# Side-chain swaps in a minibinder against CbbO

The target is the Rubisco activation protein CbbO from Acidithiobacillus caldus.

Target sequence: MYLYLIALWGKPFDLAAMPATNPGATDRPCIDRTYIRLPSEMTQQGHVTAQEVYIASAVHAAARRMDSQPLRPKTLSARQRYLIELVEDARVEYLTFLRFPRLRQLWLDLHPSMPPDPTPFATLMWRLSRGLLELEISTDDDFLVRKAIALFQENSCETDGVAVSREIGLRLAQDIGQMRLPMNEDGLPTGAIYRDDNQHLWLE

Starting binder sequence: MLELTDADDKRLAERLGVMFEEHPELQEEVHRRLVDLLDKRQFSPEAMAEFQQEVVEIAAEYGDEKFLAIVREIEAR

Backbone model:
Amino acid sequence: MYLYLIALWGKPFDLAAMPATNPGATDRPCIDRTYIRLPSEMTQQGHVTAQEVYIASAVHAAARRMDSQPLRPKTLSARQRYLIELVEDARVEYLTFLRFPRLRQLWLDLHPSMPPDPTPFATLMWRLSRGLLELEISTDDDFLVRKAIALFQENSCETDGVAVSREIGLRLAQDIGQMRLPMNEDGLPTGAIYRDDNQHLWLE
Amino acid sequence: MLELTDADDKRLAERLGVMFEEHPELQEEVHRRLVDLLDKRQFSPEAMAEFQQEVVEIAAEYGDEKFLAIVREIEAR
Repeated sequence: MYLYLIALWGKPFDLAAMPATNPGATDRPCIDRTYIRLPSEMTQQGHVTAQEVYIASAVHAAARRMDSQPLRPKTLSARQRYLIELVEDARVEYLTFLRFPRLRQLWLDLHPSMPPDPTPFATLMWRLSRGLLELEISTDDDFLVRKAIALFQENSCETDGVAVSREIGLRLAQDIGQMRLPMNEDGLPTGAIYRDDNQHLWLE
Repeated sequence: MLELTDADDKRLAERLGVMFEEHPELQEEVHRRLVDLLDKRQFSPEAMAEFQQEVVEIAAEYGDEKFLAIVREIEAR
């Protein structure tokens, strides 16, 4: 894996196994100041092999390390943070698949049309995530999905950094708040299995 | 064909990163080979091992003594 990452980015990364987890902790990739931490074994996802899931996860985490900058969570609601995370995941993946177009299809194969636990809110978030990977090829007719794609395409993901994701995420959070969709008290839906837990994005 | 442990893979990648700073043309060649692998959607363990072997062979031609020492150590096992 290290030779693949050096070939993508021109610099080495430190990989580690996931730490021992407590009950209720996620088995998602995570990033700290030094290490990209990946689950030791991946599970095949439909026609996507376990090896392909591992590659998708490692490359996403490396893209996060390369192209993401931290944000302060103070004054942001949980919904605002969630949507900023969703857009930032799409932004770093976009910058990566501009250079390596085949990675887009690998990541799309890990975004099936329906989320694993499809509530109305989770389904809309999943459609937003897919739409931001599909961009110009998206056929989703949902107004919010179309708006997200338009905002994403109008902004410079390459030069403006995480500020683009903050701006777009805040706009989407406002629109979603106006929809008054029911929210589960159990928390916000998880994204695609290959994406990191976004904890590294936030300065406390 | 070399059989790389995770530790071997890491050692080779770390040295290769230093070599990229000294030889930008090496970085371009390795990048092109990865783009070709990705374009062919060859993510099997066999295809990835072939890519690793190819990268090691390309880099070895640059004559970096520390890189070659790592390769010789692996070959001797």

All structures and binding outcomes here are computed predictions, and none has been checked by experiment.

## Step 1: M to R at position 1, H to F at position 23

Binder residues M1 and H23 lie in loops and make no lasting contact with the target. With both swapped, predicted affinity is essentially unchanged. R1 and F23 do not engage the target either, which probably explains the indifference. The starting sequence remains the working design.

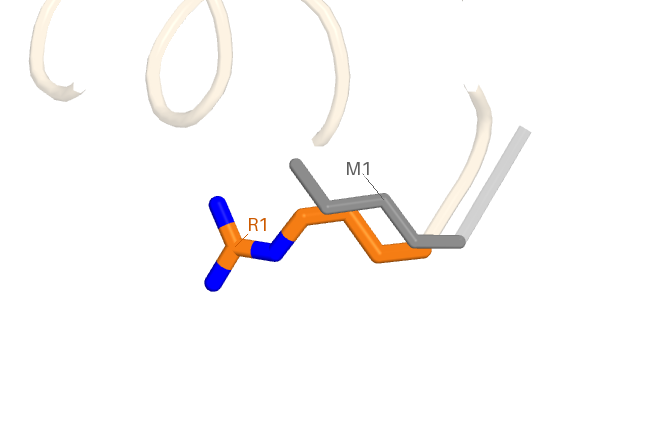
The swap of M to R at position 1 has no target residue near enough to draw; in all close-ups the old side chain is gray, the new one orange and target residues blue. In every panel, a dashed line is a polar contact in that particular model; the text goes by what most predictions agree on, which may be fewer bonds.

## Step 2: F to G at position 20, L to K at position 37

F20, in the binder's first helix, rests against target I6 and G10, while L37, in its second helix, meets target Y4. The pair is predicted to leave binding about level and is not kept. Both positions lose their contacts, but binder Q27 gains hydrogen bonds to the backbone of target I6 and A7, and binder H31 to that of A7. These may offset the lost packing.

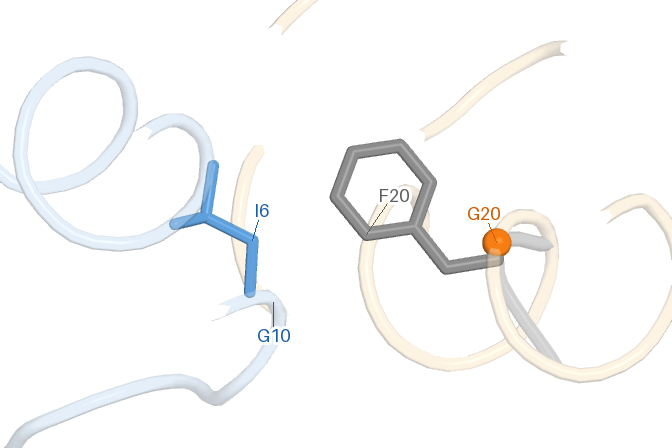
F to G at position 20, with target I6 and G10.

## Step 3: L to Q at position 34, R to W at position 41

Binder L34, in the second helix, nestles against target Y4, A7 and L8; the loop residue R41 only grazes target D109. Predicted affinity holds steady, so the working design stays. Q34 retains only target A7, whereas W41 reaches target Y4 and forms a backbone hydrogen bond with target R102. Gains at one position may balance losses at the other.

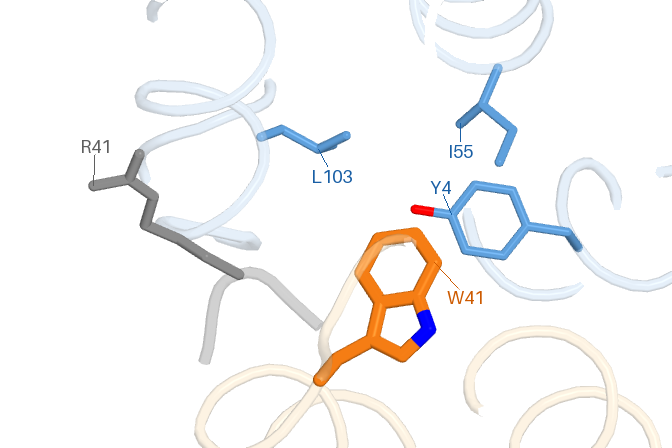
R to W at position 41, with the old binder laid onto the new pose beside target Y4, I55 and L103.

## Step 4: D to Q at position 9, A to E at position 47

In the binder's first helix, D9 hydrogen-bonds to the backbone of target M1, Y2 and L3 and leans on Y2. A47, in the third helix, has no regular partner. The swaps have no clear effect on predicted binding and are dropped. Q9 keeps only the bond to target M1 but lies against Y2 and L3, perhaps trading polar contact for packing. E47 stays out of the interface.

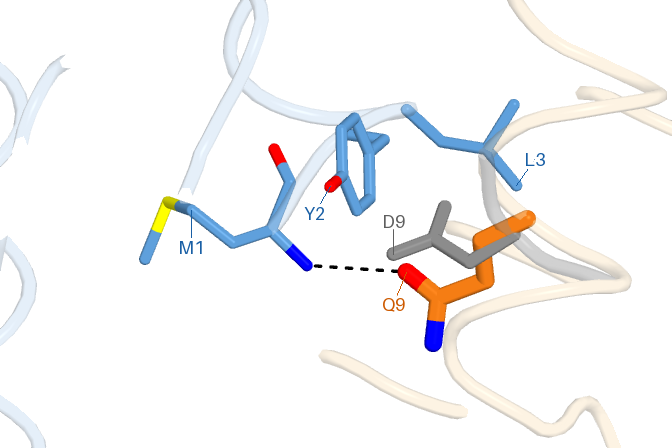
D to Q at position 9, with target M1, Y2 and L3.

## Step 5: A to K at position 13, L to R at position 16

Both positions belong to the binder's first helix. A13 fits against target Y2, L3 and I6, and L16 brushes L3 and I6. Predicted affinity is far lower, and the pair is discarded. No reliable bound structure emerges. Long, charged side chains plausibly suit this nonpolar patch poorly, though either swap could be responsible.

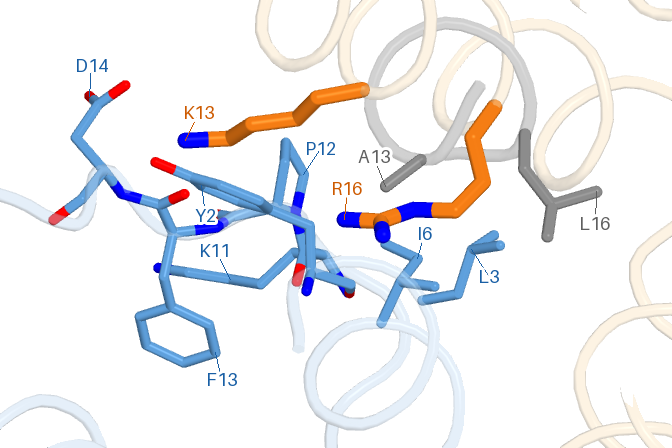
A to K at position 13 and L to R at position 16, laid onto the earlier pose with target Y2, L3, I6, K11, P12, F13 and D14.

## Step 6: A to G at position 13, L to F at position 38

Binder A13 offers its methyl group to target Y2, L3 and I6, while L38, in the second helix, contacts target F100 and L103. This combination is predicted to impair binding and is set aside. G13 hardly reaches target L3 and I6, although F38 adds target Y4 and L8 to its partners. Glycine removes packing and tends to destabilize helices, which may outweigh that gain, but the larger ring could also be a poor fit.

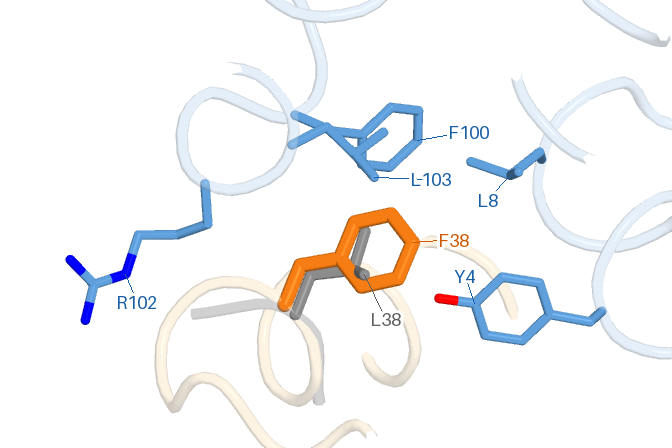
L to F at position 38, with target Y4, L8, F100, R102 and L103.

## Step 7: K to W at position 10, L to Q at position 16

Binder K10, in the first helix, lies along target Y2 and forms a salt bridge with target D14. L16 lightly touches target L3 and I6. Predicted affinity falls sharply, leaving the working design as it was. The variant cannot be placed on the target with confidence. Tryptophan cannot make the salt bridge and glutamine makes a nonpolar edge polar, so either might contribute.

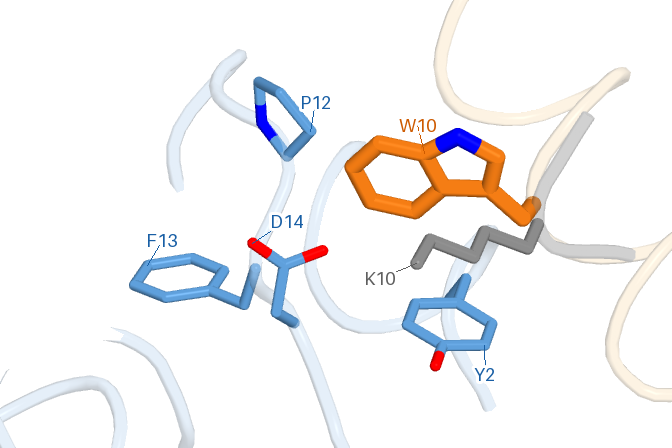
K to W at position 10, with target Y2, P12, F13 and D14.

## Step 8: L to F at position 12, A to Y at position 13

In the binder's first helix, L12 skims target L3, and its neighbor A13 sits against target Y2, L3 and I6. The swaps are predicted to impair binding severely and are not adopted. Again there is no dependable model of the complex. A likely explanation is crowding, with an aromatic ring forced into space that a methyl group fills, although F12 may play a part.

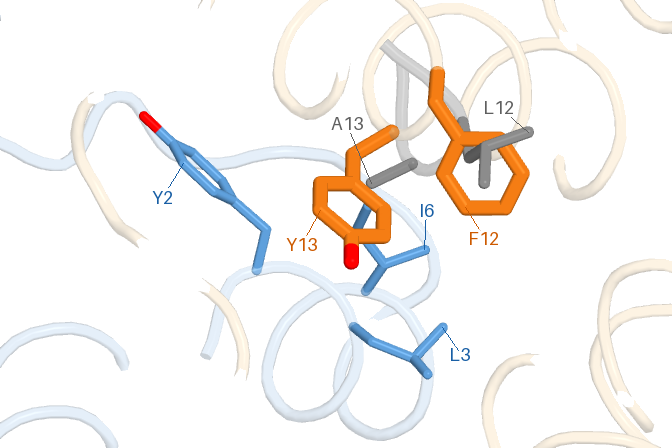
A to Y at position 13 and L to F at position 12, with target Y2, L3 and I6.

## Step 9: G to L at position 17, Q to L at position 27

Binder G17, in the first helix, has only marginal contact with target I6, as does Q27, in the second, with target G10. Predicted affinity is lower, and neither swap is kept. Yet L17 now touches target I6, G10, K11 and P12, and L27 settles against G10. These contacts do not explain the decline; more touching surface need not mean a better fit.

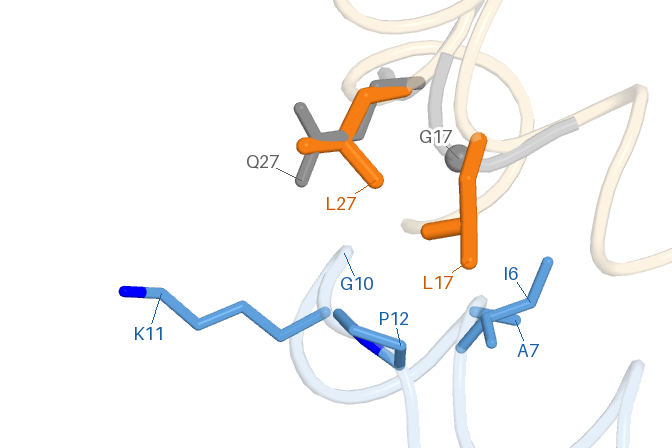
G to L at position 17 and Q to L at position 27, with target I6, A7, G10, K11 and P12.

## Step 10: F to A at position 20

Here only binder F20, which covers target I6 and G10, is changed. The swap is predicted to impair binding, so F20 stays. A20 loses both contacts, while binder L16 closes on target I6 and binder Q27 bonds to the backbone of target I6 and A7. The ring appears useful but not indispensable: glycine was tolerated here in step 2, alongside another swap, and the contacts do not settle why the outcomes differ.

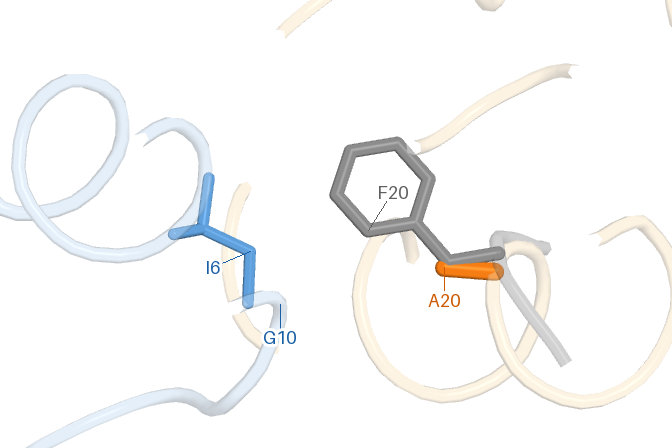
F to A at position 20, with target I6 and G10.

## Step 11: D to E at position 9, A to R at position 60

Binder D9 holds the backbone of target M1, Y2 and L3, whereas A60, in the third helix, is away from the interface. Predicted affinity is higher, and this variant becomes the working design. E9 preserves the hydrogen bonds and extends its packing from target Y2 to M1 and L3, although binder A13 loses L3. A carboxylate suits the exposed backbone NH groups at the start of a helix, and the longer side chain probably adds a closer fit. R60 makes no lasting contact, but an indirect contribution cannot be excluded.

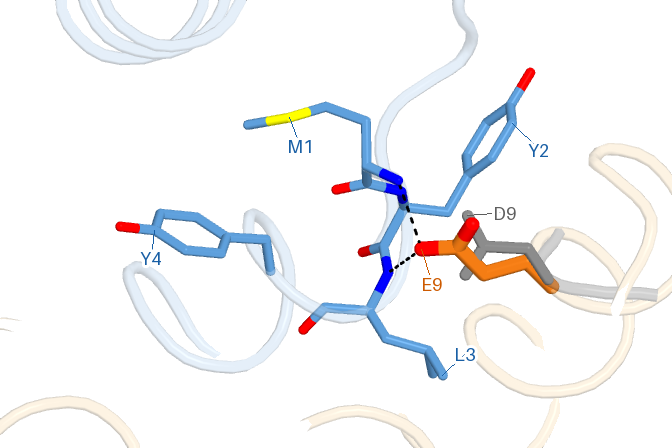
D to E at position 9, with target M1, Y2, L3 and Y4.

## Step 12: A to I at position 13, F to H at position 20

In the new working design, binder A13 contacts target Y2 and I6, and F20 still covers target I6 and G10. Predicted affinity is much lower, and the pair is rejected. No trustworthy pose is found. Isoleucine is nonpolar but branched, so it may be too bulky for position 13; the more polar ring at position 20 could add to the loss.

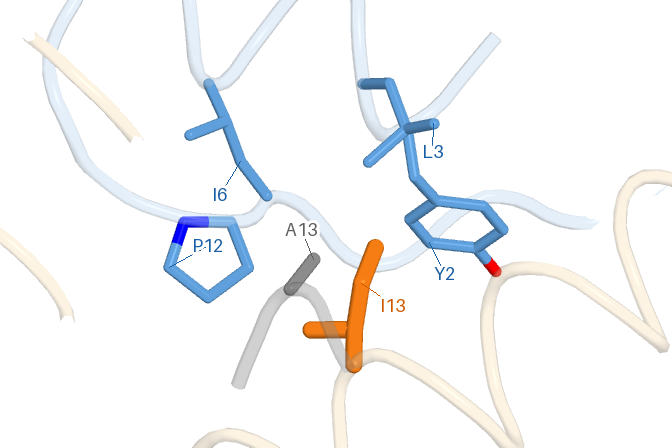
A to I at position 13, with target Y2, L3, I6 and P12.

## Step 13: L to M at position 38, F to L at position 51

Binder L38 now meets target F100, and F51, in the third helix, meets target A7. Predicted binding is about the same, and the working design stands. M38 spreads across target F100, R102 and L103, while L51 contacts target Y4 in place of A7. Both swaps preserve nonpolar character, which may be why they are tolerated.

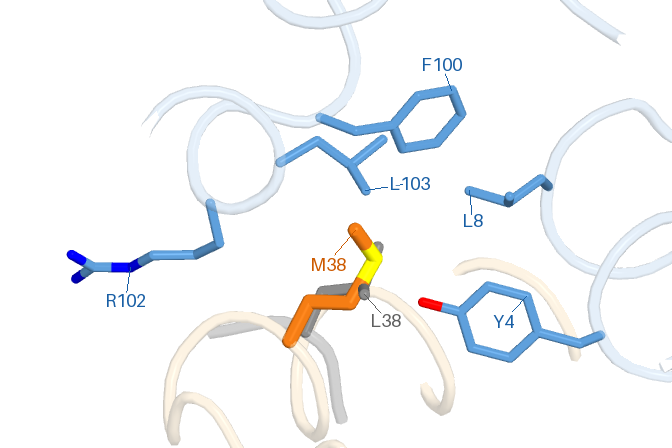
L to M at position 38, with target Y4, L8, F100, R102 and L103.

## Step 14: F to L at position 43

F43, in the loop between the binder's second and third helices, lies against target E52, I55 and L106. This swap alone is predicted to improve binding, and it joins the working design. L43 keeps target E52 and I55, gives up L106 and gains Y4. The smaller, more flexible side chain probably fits this surface better than a rigid ring.

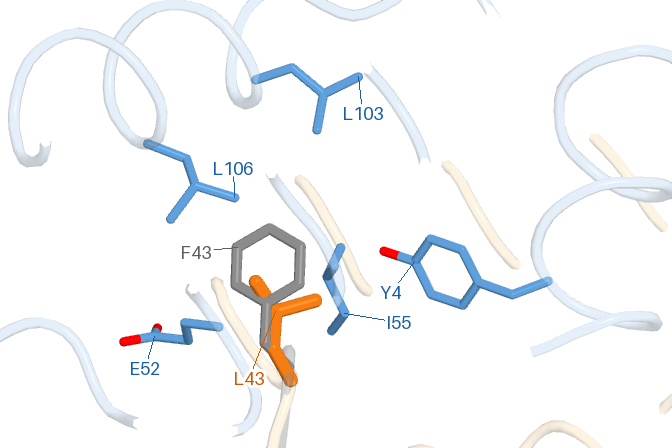
F to L at position 43, with target Y4, E52, I55, L103 and L106.

## Step 15: E to R at position 9, L to Y at position 16

Binder E9 hydrogen-bonds to the backbone of target M1, Y2 and L3, and L16 sits at the fringe of target L3 and I6. The pair is predicted to impair binding greatly and is not carried forward. R9 loses those bonds and only grazes target Y2, Y16 contacts target L3, and binder D39 loses its backbone hydrogen bond with target R102. Arginine's side chain cannot accept bonds from backbone NH groups, a likely cause, though Y16 may share the blame.

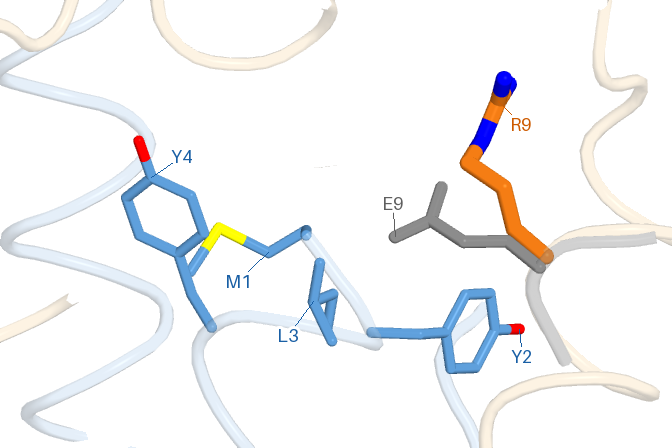
E to R at position 9, with target M1, Y2, L3 and Y4.

## Step 16: E to K at position 21, L to A at position 34

Binder E21, in the first helix, has no steady partner, while L34 faces target Y4, A7 and L8. Predicted affinity is higher, and both swaps enter the working design. A34 keeps the same neighbors and adds a backbone hydrogen bond with target Y4. Binder L16 gains target I6, and binder F51 gains target Y4 as L43 loses it. The smaller residue may let the helices draw closer. K21 makes no lasting contact, but its charge reversal is not tested separately.

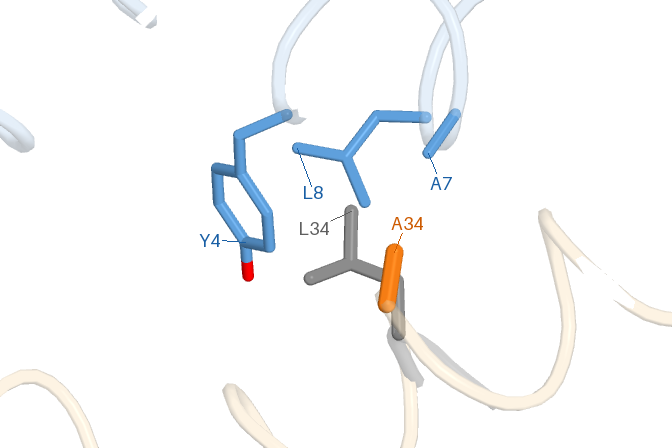
L to A at position 34, with target Y4, A7 and L8.

## Step 17: E to F at position 9, L to F at position 37

Binder E9 still grips the backbone of target M1, Y2 and L3, and L37 only just reaches target Y4. Predicted affinity drops steeply, so the working design is retained. F9 lies against target Y2 and L3 without hydrogen bonds, and F37 meets target Y4. Binder Q52 gains a bond to the backbone of target M1, but binder R41 loses salt bridges with target E52 and D109. The added packing apparently cannot replace the lost polar contacts, though the two swaps cannot be separated.

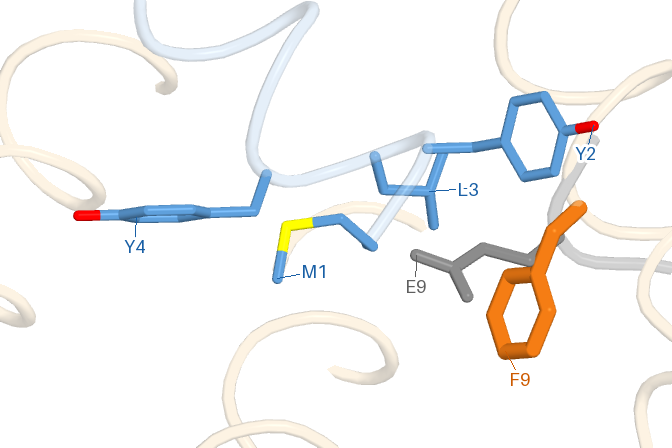
E to F at position 9, with target M1, Y2, L3 and Y4.

## The resulting design

The best design comes from step 16. It carries D to E at position 9, E to K at position 21, L to A at position 34, F to L at position 43 and A to R at position 60. Its predicted affinity is far higher than that of the starting binder, and its interface is modelled with confidence.

Final binder sequence: MLELTDADEKRLAERLGVMFKEHPELQEEVHRRAVDLLDKRQLSPEAMAEFQQEVVEIAREYGDEKFLAIVREIEAR

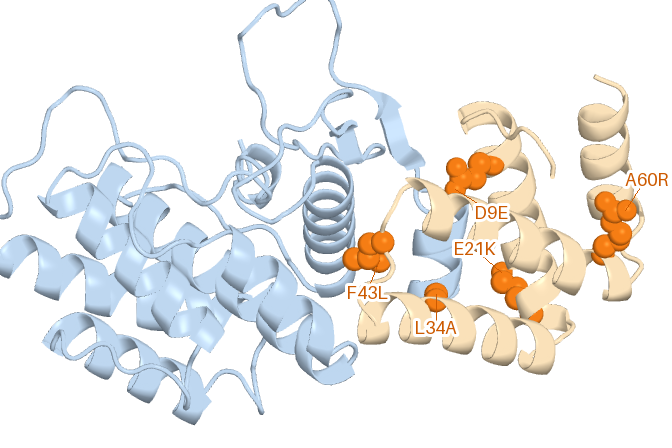
The whole final complex, with the target pale blue, the binder pale orange and the side chains that differ from the start as orange spheres.

## What this target wants from a binder

The predictions favor a hydrogen-bond acceptor at binder position 9, facing the backbone of target M1, Y2 and L3. Glutamate appears in the best design, aspartate and glutamine are workable, and variants with arginine or phenylalanine fare far worse.

Along the target's first helix, they favor small side chains where the fit is close: alanine at binder position 13, near target Y2, and at position 34, against target Y4, A7 and L8. Binder L16 and F20 supply larger nonpolar surfaces beside target I6. Every variant replacing A13 or L16 has lower predicted affinity, although each also carries a second swap.

Elsewhere, the models favor leucine over phenylalanine at binder position 43, against target E52 and I55, and accept leucine or methionine at position 38, near target R102 and L103. In the final model, binder H31 hydrogen-bonds to the backbone of target A7 and L8, and binder R41 forms salt bridges with target E52 and D109.

The predictions argue against bulk or charge at positions 13 and 16, against shrinking F20 to alanine, and against giving up the hydrogen bonds at position 9 for extra nonpolar contact.